Researcher: The target is acyl carrier protein from Acidobacteriota: MLSMDQFKNIVADQLGIDPKRIQPDSHMMNDLGADSLAMVNIIAEVESQLDVEFDDLDFDEVQTVSDAYQKMIEEIS

The starting nanobody, numbered sequentially along its chain, is: EVQLVESGGGLVQTGDSLRLSCAASGSVSNIEVNAWFRQAPGKQRELVARVSSSGDAGYADFAKVRFTISRDTAKQTVYLQMSSLRPEDTAVYYCAVVVRSRLYWGQGTQVTVSS

Here is the predicted structure of the unmutated complex.
Amino acid sequence: MLSMDQFKNIVADQLGIDPKRIQPDSHMMNDLGADSLAMVNIIAEVESQLDVEFDDLDFDEVQTVSDAYQKMIEEIS
Amino acid sequence: EVQLVESGGGLVQTGDSLRLSCAASGSVSNIEVNAWFRQAPGKQRELVARVSSSGDAGYADFAKVRFTISRDTAKQTVYLQMSSLRPEDTAVYYCAVVVRSRLYWGQGTQVTVSS
């Protein structure tokens, strides 16, 4: 339901960057500047676009865009 | 481990003000983000406001003028001050927190605004 391209667009929009600059191995914090505030914004937008409601969500082990994407699809399914 | 209790909801009239509270307890020694979401009947849950540990606050477009998020760190409590309430503000309001990179949700408090 959530594609990697859709996820990249959400991340880019919430961070104000070009989605073409986001790679699966880009580091959310170190490369893109996504802190906990940004993560809340990203989570909210995923809920809105996919019409889903996440439960409590642990992103402690999320480092890369690929990690964040996998976490989202795990929580959606 | 972390418990959130919302309060302050209720039935009010158009134009009224209302202050919601969210008290956090349990393992809450370092809250990174406090946030308020809402879900109106038949609608998606949407972010209303959030504030970081450094005090940076942000709001959804519909909330920017009429709502204020604030924190009392000594009480581990976050507030949502709502003014000039309208019927479209009718929703269940949920608080959320991020602690140790984990997002927790409250059970919600109902706000109903009559015309």
């Amino acid at each position: 339901m959530l594609s990697m391209d859709q996820f990249k667009n959400i991340v880019a929009d919430q961070l104000g960057i070009d989605p073409k600059r986001i790679q699966p191995d880009s580091h959310m914090m170190n490369d893109l500047g996504a802190d906990s505030l940004a993560m809340v914004n990203i989570i909210a937008e995923v809920e809105s676009q996919l019409d889903v409601e996440f439960d409590d969500l642990d992103f402690d082990e999320v480092q890369t865009v690929s990690d964040a994407y996998q976490k989202m699809i795990e929580e959606i399914s | 481990e972390v418990q959130l209790v919302e309060s302050g909801g209720g039935l009010v009239q158009t134009g009224d003000s209302l202050r919601l509270s969210c008290a956090a307890s349990g393992s809450v020694s370092n809250i990174e983000v406090n946030a308020w979401f809402r879900q109106a009947p038949g609608k998606q849950r949407e972010l209303v406001a959030r504030v970081s540990s450094s005090g940076d606050a942000g709001y959804a477009d519909f909330a920017k003028v009429r709502f204020t998020i604030s924190r009392d760190t000594a009480k581990q409590t976050v507030y949502l001050q709502m003014s000039s309430l309208r019927p479209e503000d009718t929703a269940v309001y949920y608080c959320a927190v991020v602690v140790r990179s984990r997002l927790y949700w409250g059970q919600g408090t109902q706000v109903t605004v009559s015309s």

Modeller: All structures and binding outcomes here are computed predictions, not assay measurements.

Researcher: The first trial mutates the nanobody with Ser52Thr, Ser101Arg, Arg102Gln and Leu103Phe. What do the original residues touch, and what happens?

Modeller: In CDR2, Ser52 rests against target Leu37. In CDR3, Ser101 meets target Phe59 and Asp60, Arg102 forms a salt bridge with target Asp58, and Leu103 touches target Ile43. The backbones of 101 and 103 hydrogen-bond to those of target Phe59 and Leu57.

The variant is predicted to bind better and becomes the working design. Those backbone bonds persist, Arg101 adds hydrogen bonds to the backbone of target Phe59 and Val62, and Phe103 covers target Val40 as well as Ile43. These gains may outweigh the losses: Gln102 touches target Asp58 without a salt bridge, Thr52 only grazes target Leu37, and the nanobody's Arg50 and Val98 lose their links to target Asn41 and Phe59, respectively. No single mutation can be credited.

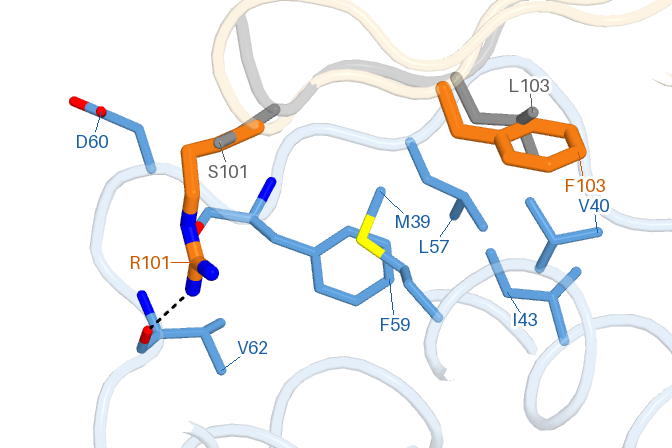
Ser101Arg and Leu103Phe, with old side chains gray and new ones orange, beside target Val40, Ile43, Phe59 and Val62 in blue. Throughout, dashed lines are the polar contacts of just the one model drawn; the description keeps to bonds found in a majority of the models.

Researcher: What about Val33Gln, Gln102His and Phe103Trp?

Modeller: Val33, in CDR1, lies against target Ser36 and Val40, Gln102 against target Asp58, and Phe103 against target Val40 and Ile43. Predicted binding is far weaker, with no reliable bound arrangement. Polar glutamine and bulky tryptophan may both fit poorly around target Val40.

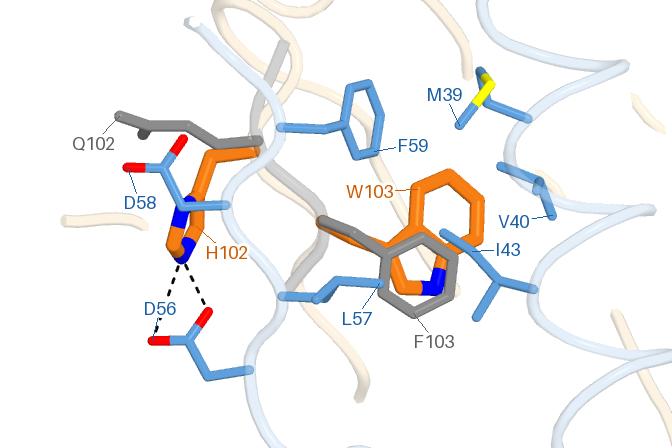
Phe103Trp and Gln102His near target Val40, Ile43 and Asp58.

Researcher: And Ala57Pro with the reversions Gln102Arg and Phe103Leu?

Modeller: The nanobody's Ala57, in CDR2, has no lasting target contact, while 102 and 103 meet target Asp58, Val40 and Ile43. This set is predicted to weaken binding. Leu103 touches target Ile43 and Leu57 but misses Val40, and Arg102 meets target Asp58 without regaining the salt bridge. Reduced hydrophobic cover could be responsible, even though Arg101 picks up target Asp60.

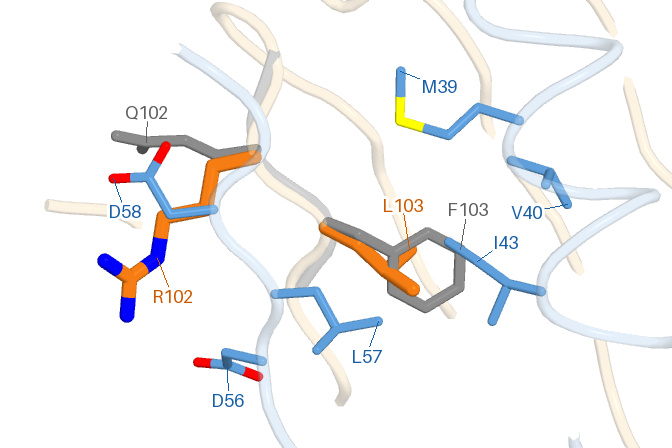
Phe103Leu and Gln102Arg beside target Val40, Ile43, Leu57 and Asp58.

Researcher: Suppose Gln102Arg comes with Asn30Ser, Thr52Ser and Ala57Thr instead.

Modeller: Gln102 touches target Asp58 and Thr52 brushes target Leu37; neither Asn30, in CDR1, nor Ala57 steadily contacts the target. The variant is predicted to bind worse. Yet Arg102 recovers its salt bridge, Ser52 settles against target Leu37, and Arg50 again hydrogen-bonds to target Asn41. The contacts don't explain this result.

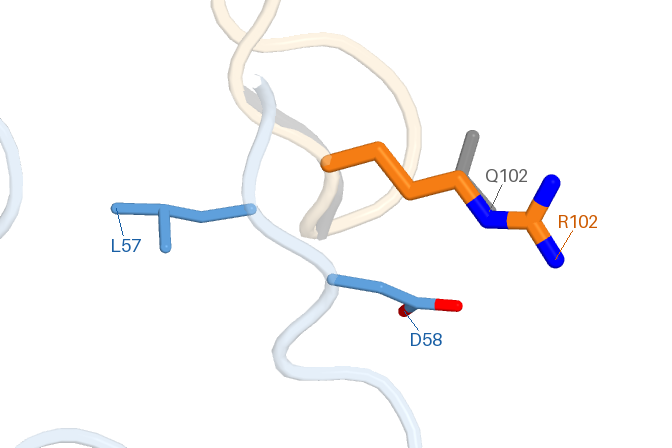
Gln102Arg beside target Leu57 and Asp58.

Researcher: How do Glu32Leu, Arg50Pro, Thr52Arg and Arg101Lys fare?

Modeller: Glu32, in CDR1, hydrogen-bonds to target Ser36. Arg50 and, faintly, Thr52 touch target Leu37, and Arg101 bonds to the backbone of target Phe59 and Val62. The mutations are predicted to destabilize the complex severely, leaving its geometry uncertain. Leucine's side chain cannot hydrogen-bond, and proline may distort the strand leading into CDR2.

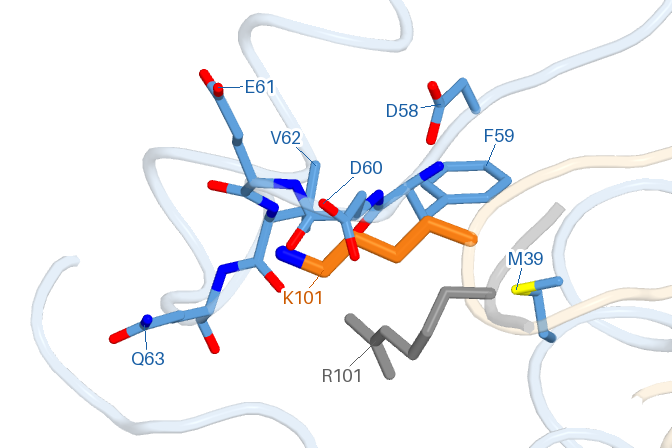
Arg101Lys, overlaid on the earlier design's pose, near target Phe59, Asp60 and Val62.

Researcher: What comes of Glu32Asn, Arg50Glu, Phe103Trp and Tyr104Lys?

Modeller: Glu32 meets target Ser36, Arg50 target Leu37, Phe103 target Val40 and Ile43, and CDR3's Tyr104 target Asp56. The variant is predicted to bind far worse and cannot be placed with confidence. Glutamate at 50 may be unwelcome on this acidic target, and lysine at 104 evidently does not compensate for the other changes.

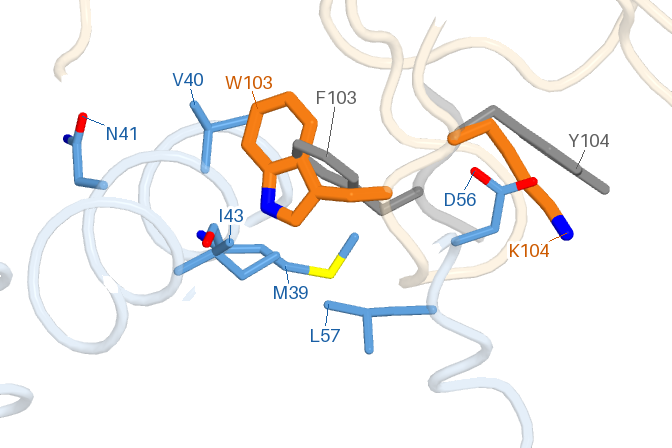
Phe103Trp and Tyr104Lys, laid onto the earlier design's pose, near target Val40, Ile43 and Asp56.

Researcher: Take Val33Asn, Ala57Thr, Gln102Arg and Phe103Leu.

Modeller: Val33 and Phe103 share target Val40, Gln102 touches target Asp58, and Ala57 has no steady partner. The combination is predicted to be very harmful. No dependable contacts emerge, but a polar residue at 33 and a smaller one at 103 could leave target Val40 poorly covered.

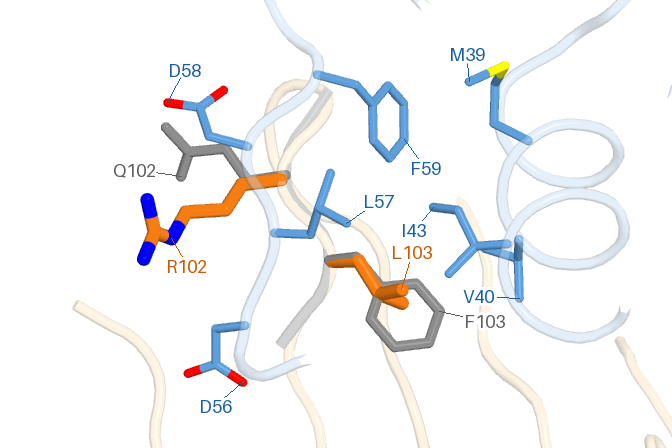
Phe103Leu and Gln102Arg with target Val40, Ile43 and Asp58.

Researcher: What happens with Arg50Trp, Thr52Met and Val98Tyr?

Modeller: Arg50 leans on target Leu37, which Thr52 hardly reaches, and Val98, in CDR3, touches target Ser36 and Met39. These mutations are predicted to strengthen binding, and all three enter the working design.

Trp50 and Met52 both lie against target Leu37. Tyr98 keeps valine's contacts and extends to target Val40 and Phe59, bridging the helix and a neighbouring loop, while Arg101 gains target Asp60. Larger side chains probably bury more of this hydrophobic surface, though their individual contributions are not separated.

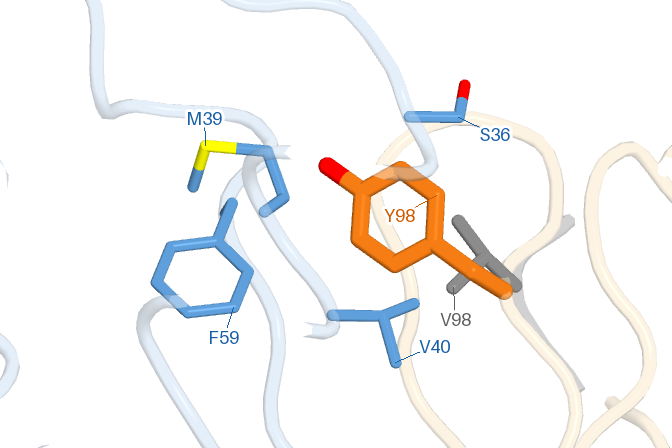
Val98Tyr among target Ser36, Met39, Val40 and Phe59.

Researcher: From there, what do Tyr98His, Arg101Asn and Phe103Tyr do?

Modeller: Tyr98 spans target Ser36, Met39, Val40 and Phe59; Arg101 holds target Phe59, Asp60 and Val62; Phe103 now covers target Val40, Ile43 and Leu57. Predicted binding is much weaker, and the placement is unresolved. Histidine and tyrosine bring extra polarity to hydrophobic contacts, and asparagine is probably too short to reproduce arginine's hydrogen bonds.

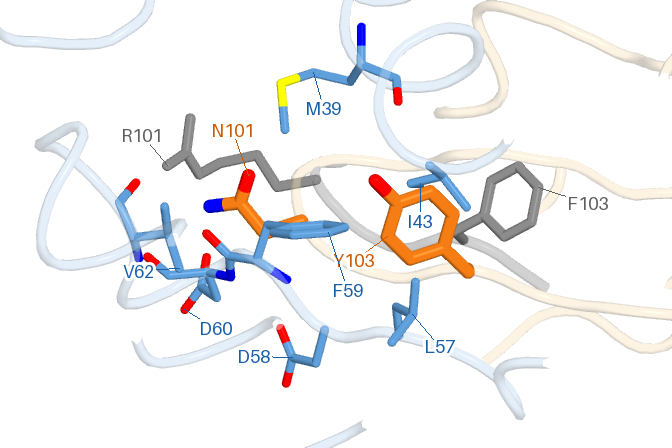
Phe103Tyr and Arg101Asn, superimposed on the earlier design's pose, near target Ile43, Leu57, Phe59 and Val62.

Researcher: And Val33Glu, Tyr98Phe and Arg101Tyr?

Modeller: Val33 sits against target Ser36, Leu37 and Val40, while Tyr98 and Arg101 share target Phe59. This trio is predicted to destabilize the complex greatly, and no trustworthy structure results. Burying glutamate's charge against a hydrophobic helix is a plausible cost, as is losing arginine's hydrogen bonds.

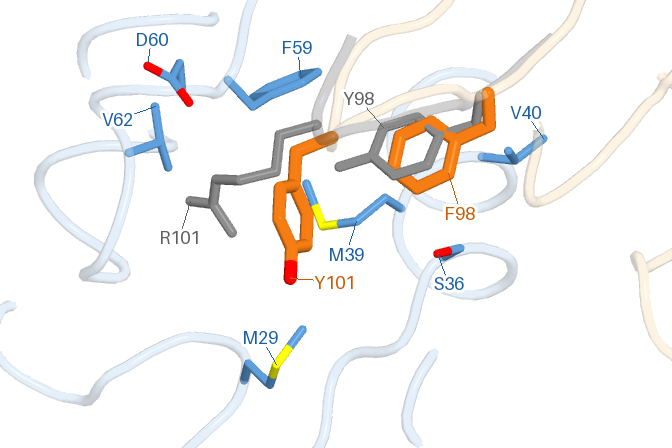
Arg101Tyr and Tyr98Phe, placed on the earlier design's pose, beside target Met39, Val40, Phe59 and Val62.

Researcher: What about Tyr98Val, Arg101Asn and Gln102Arg?

Modeller: Tyr98 reaches target Val40 and Phe59, Arg101 bonds to the target loop's backbone, and Gln102 now hydrogen-bonds to target Asp58. The variant is predicted to bind much worse, with its contacts undetermined. Shortening both 98 and 101 probably loosens the hold around target Phe59, and an arginine one position along does not rescue it.

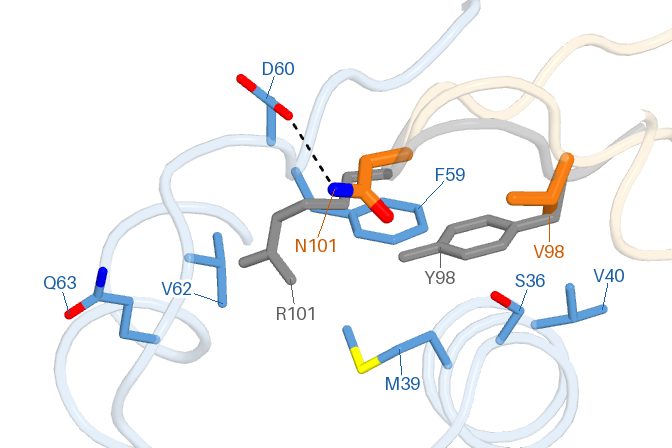
Arg101Asn and Tyr98Val near target Met39, Val40, Phe59 and Val62.

Researcher: Consider Met52Phe, Tyr98Arg, Phe103Leu and Tyr104Thr.

Modeller: Met52 touches target Leu37, Tyr98 and Phe103 flank target Val40, and Tyr104 rests on target Asp56. Together the mutations are predicted to weaken binding sharply. Without a credible bound structure, I can only infer that arginine suits target Met39 and Val40 poorly, and that smaller residues at 103 and 104 give up packing.

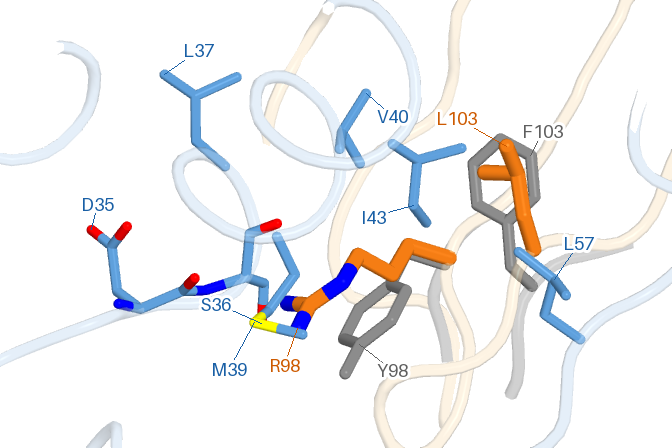
Tyr98Arg and Phe103Leu, overlaid on the earlier design's pose, with target Met39, Val40 and Ile43.

Researcher: How does the trial of Tyr98Phe, Arg101Leu and Phe103Trp turn out?

Modeller: The existing rings at 98 and 103 cover target Met39, Val40 and Ile43 between them, and Arg101 bonds to target Phe59 and Val62. Predicted binding is far weaker, with no settled docking position. Hydrophobicity alone seems insufficient: leucine lacks arginine's side-chain hydrogen-bond donors, and tryptophan may overfill phenylalanine's space.

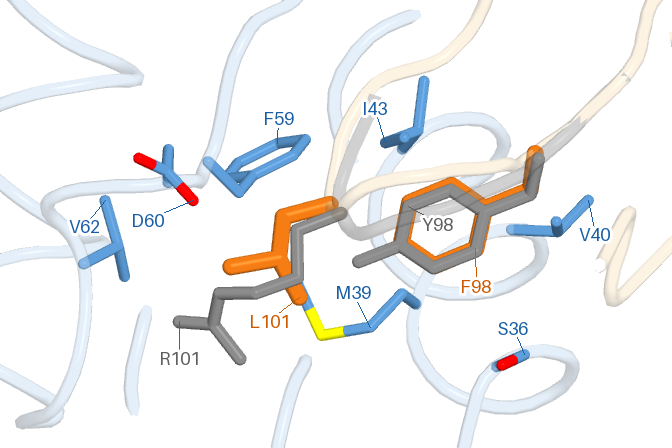
Arg101Leu and Tyr98Phe, laid onto the earlier design's pose, near target Met39, Phe59 and Val62.

Researcher: And Glu32Gln, Tyr98Phe, Phe103Lys and Tyr104Ser?

Modeller: Glu32 and Tyr98 both touch target Ser36, Phe103 lies on target Val40, Ile43 and Leu57, and Tyr104 meets target Asp56. These changes are predicted to be highly harmful, and the interface is undefined. Lysine's charge among nonpolar side chains is a likely contributor, so this says little about removing the hydroxyl at 98.

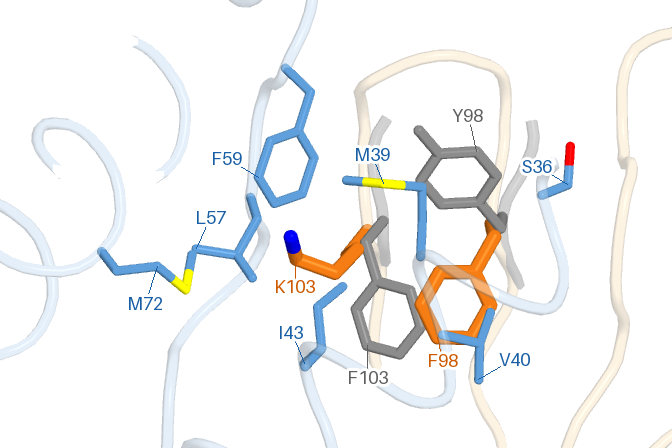
Phe103Lys and Tyr98Phe, superimposed on the earlier design's pose, beside target Val40, Ile43, Leu57 and Phe59.

Researcher: What follows from Glu32Asn, Tyr98Ile and Arg101Lys?

Modeller: Glu32 hydrogen-bonds to target Ser36, Tyr98 links the target helix to its Phe59, and Arg101 bonds to the backbone of target Phe59 and Val62. The set is predicted to destabilize the complex markedly, yielding no convincing arrangement. Lysine keeps the charge but lacks arginine's forked hydrogen-bonding group, and the shorter residues at 32 and 98 may miss their partners.

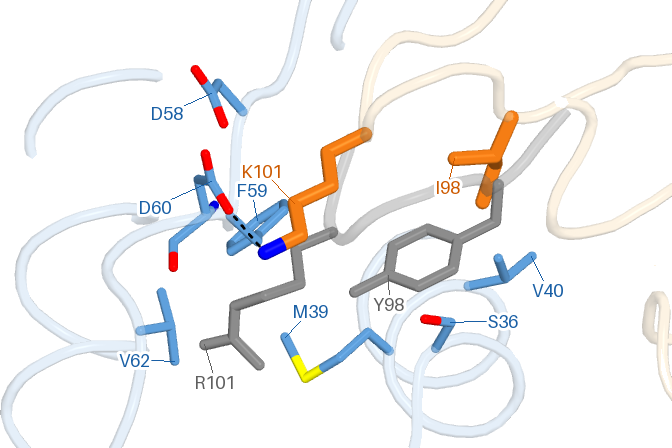
Arg101Lys and Tyr98Ile with target Ser36, Met39, Phe59 and Val62.

Researcher: What of Glu32Ser, Val33Leu, Tyr98Gln and Arg101Phe?

Modeller: Glu32, Val33 and Tyr98 cluster around target Ser36, the latter two also touching target Val40, while Arg101 holds target Phe59 and Val62. The variant is predicted to bind far worse, and its position is unreliable. Replacing the ring at 98 and the donors at 101 may disturb helix and loop contacts at once.

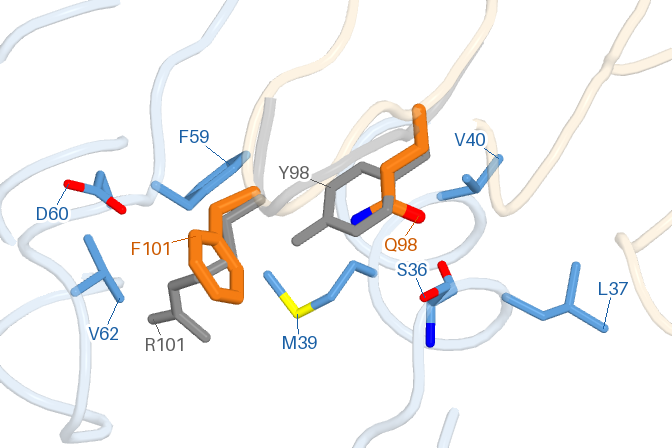
Arg101Phe and Tyr98Gln, placed on the earlier design's pose, near target Ser36, Val40, Phe59 and Val62.

Researcher: How about Met52Leu, Tyr98His, Phe103Tyr and Tyr104Arg?

Modeller: Met52 contacts target Leu37, Tyr98 and Phe103 surround target Val40, and Tyr104 touches target Asp56. The mutations are predicted to weaken binding greatly, with no firm picture of the complex. Arginine could in principle pair with the aspartate, but added polarity at 98 and 103 may cost more.

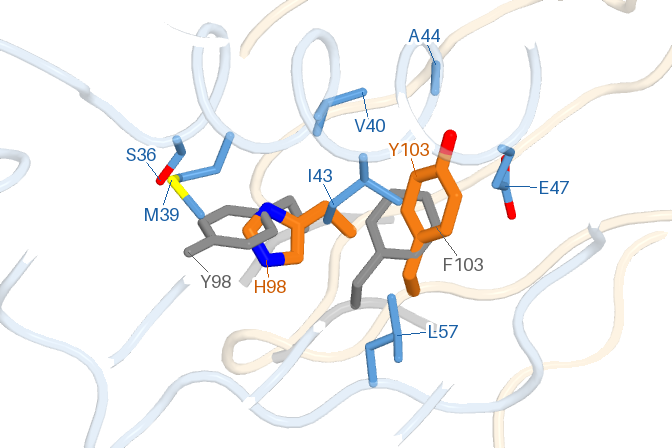
Phe103Tyr and Tyr98His beside target Met39, Val40, Ile43 and Leu57.

Researcher: Which design is best overall?

Modeller: It is the working design carrying Arg50Trp, Ser52Met, Val98Tyr, Ser101Arg, Arg102Gln and Leu103Phe relative to the start. It is predicted to bind far better than the starting nanobody, with a confidently modelled interface. Its sequence is: EVQLVESGGGLVQTGDSLRLSCAASGSVSNIEVNAWFRQAPGKQRELVAWVMSSGDAGYADFAKVRFTISRDTAKQTVYLQMSSLRPEDTAVYYCAVYVRRQFYWGQGTQVTVSS

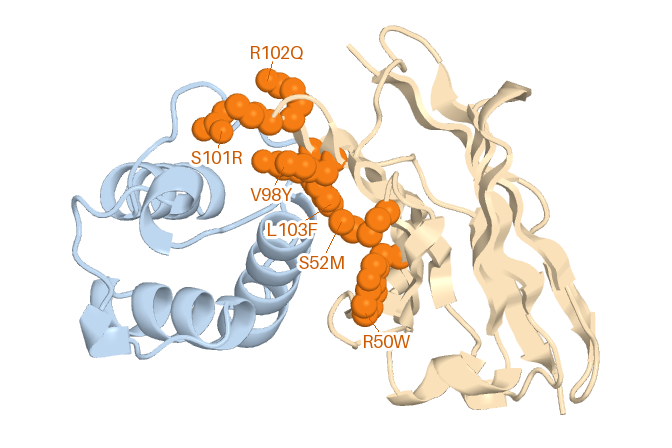
The whole final complex, with the target pale blue, the nanobody pale orange and side chains that differ from the start as orange spheres.

Researcher: So what does this target want from a binder?

Modeller: The predictions favor hydrophobic cover over target Leu37, Met39, Val40, Ile43 and Phe59. The nanobody supplies it with compact Val33, large Trp50 and Met52, and aromatic Tyr98 and Phe103, while Glu32 hydrogen-bonds to target Ser36 alongside.

Along the target's acidic loop, they favor hydrogen bonds: from the nanobody backbone at 101 and 103, from a long arginine at 101 to the target backbone, and from Gln102 to target Asp58. The framework contributes through Gln39, Gln44, Trp105 and Arg45, which forms a salt bridge with target Glu47, although no trial varies these positions.

They disfavor combinations that put polar residues at 33, bring charge into the hydrophobic patch, or replace Tyr98, Arg101 or Phe103, even with close relatives. Restoring a salt bridge at 102 does not guarantee stronger predicted binding either. Because every trial changes several residues, each single-position preference remains an inference.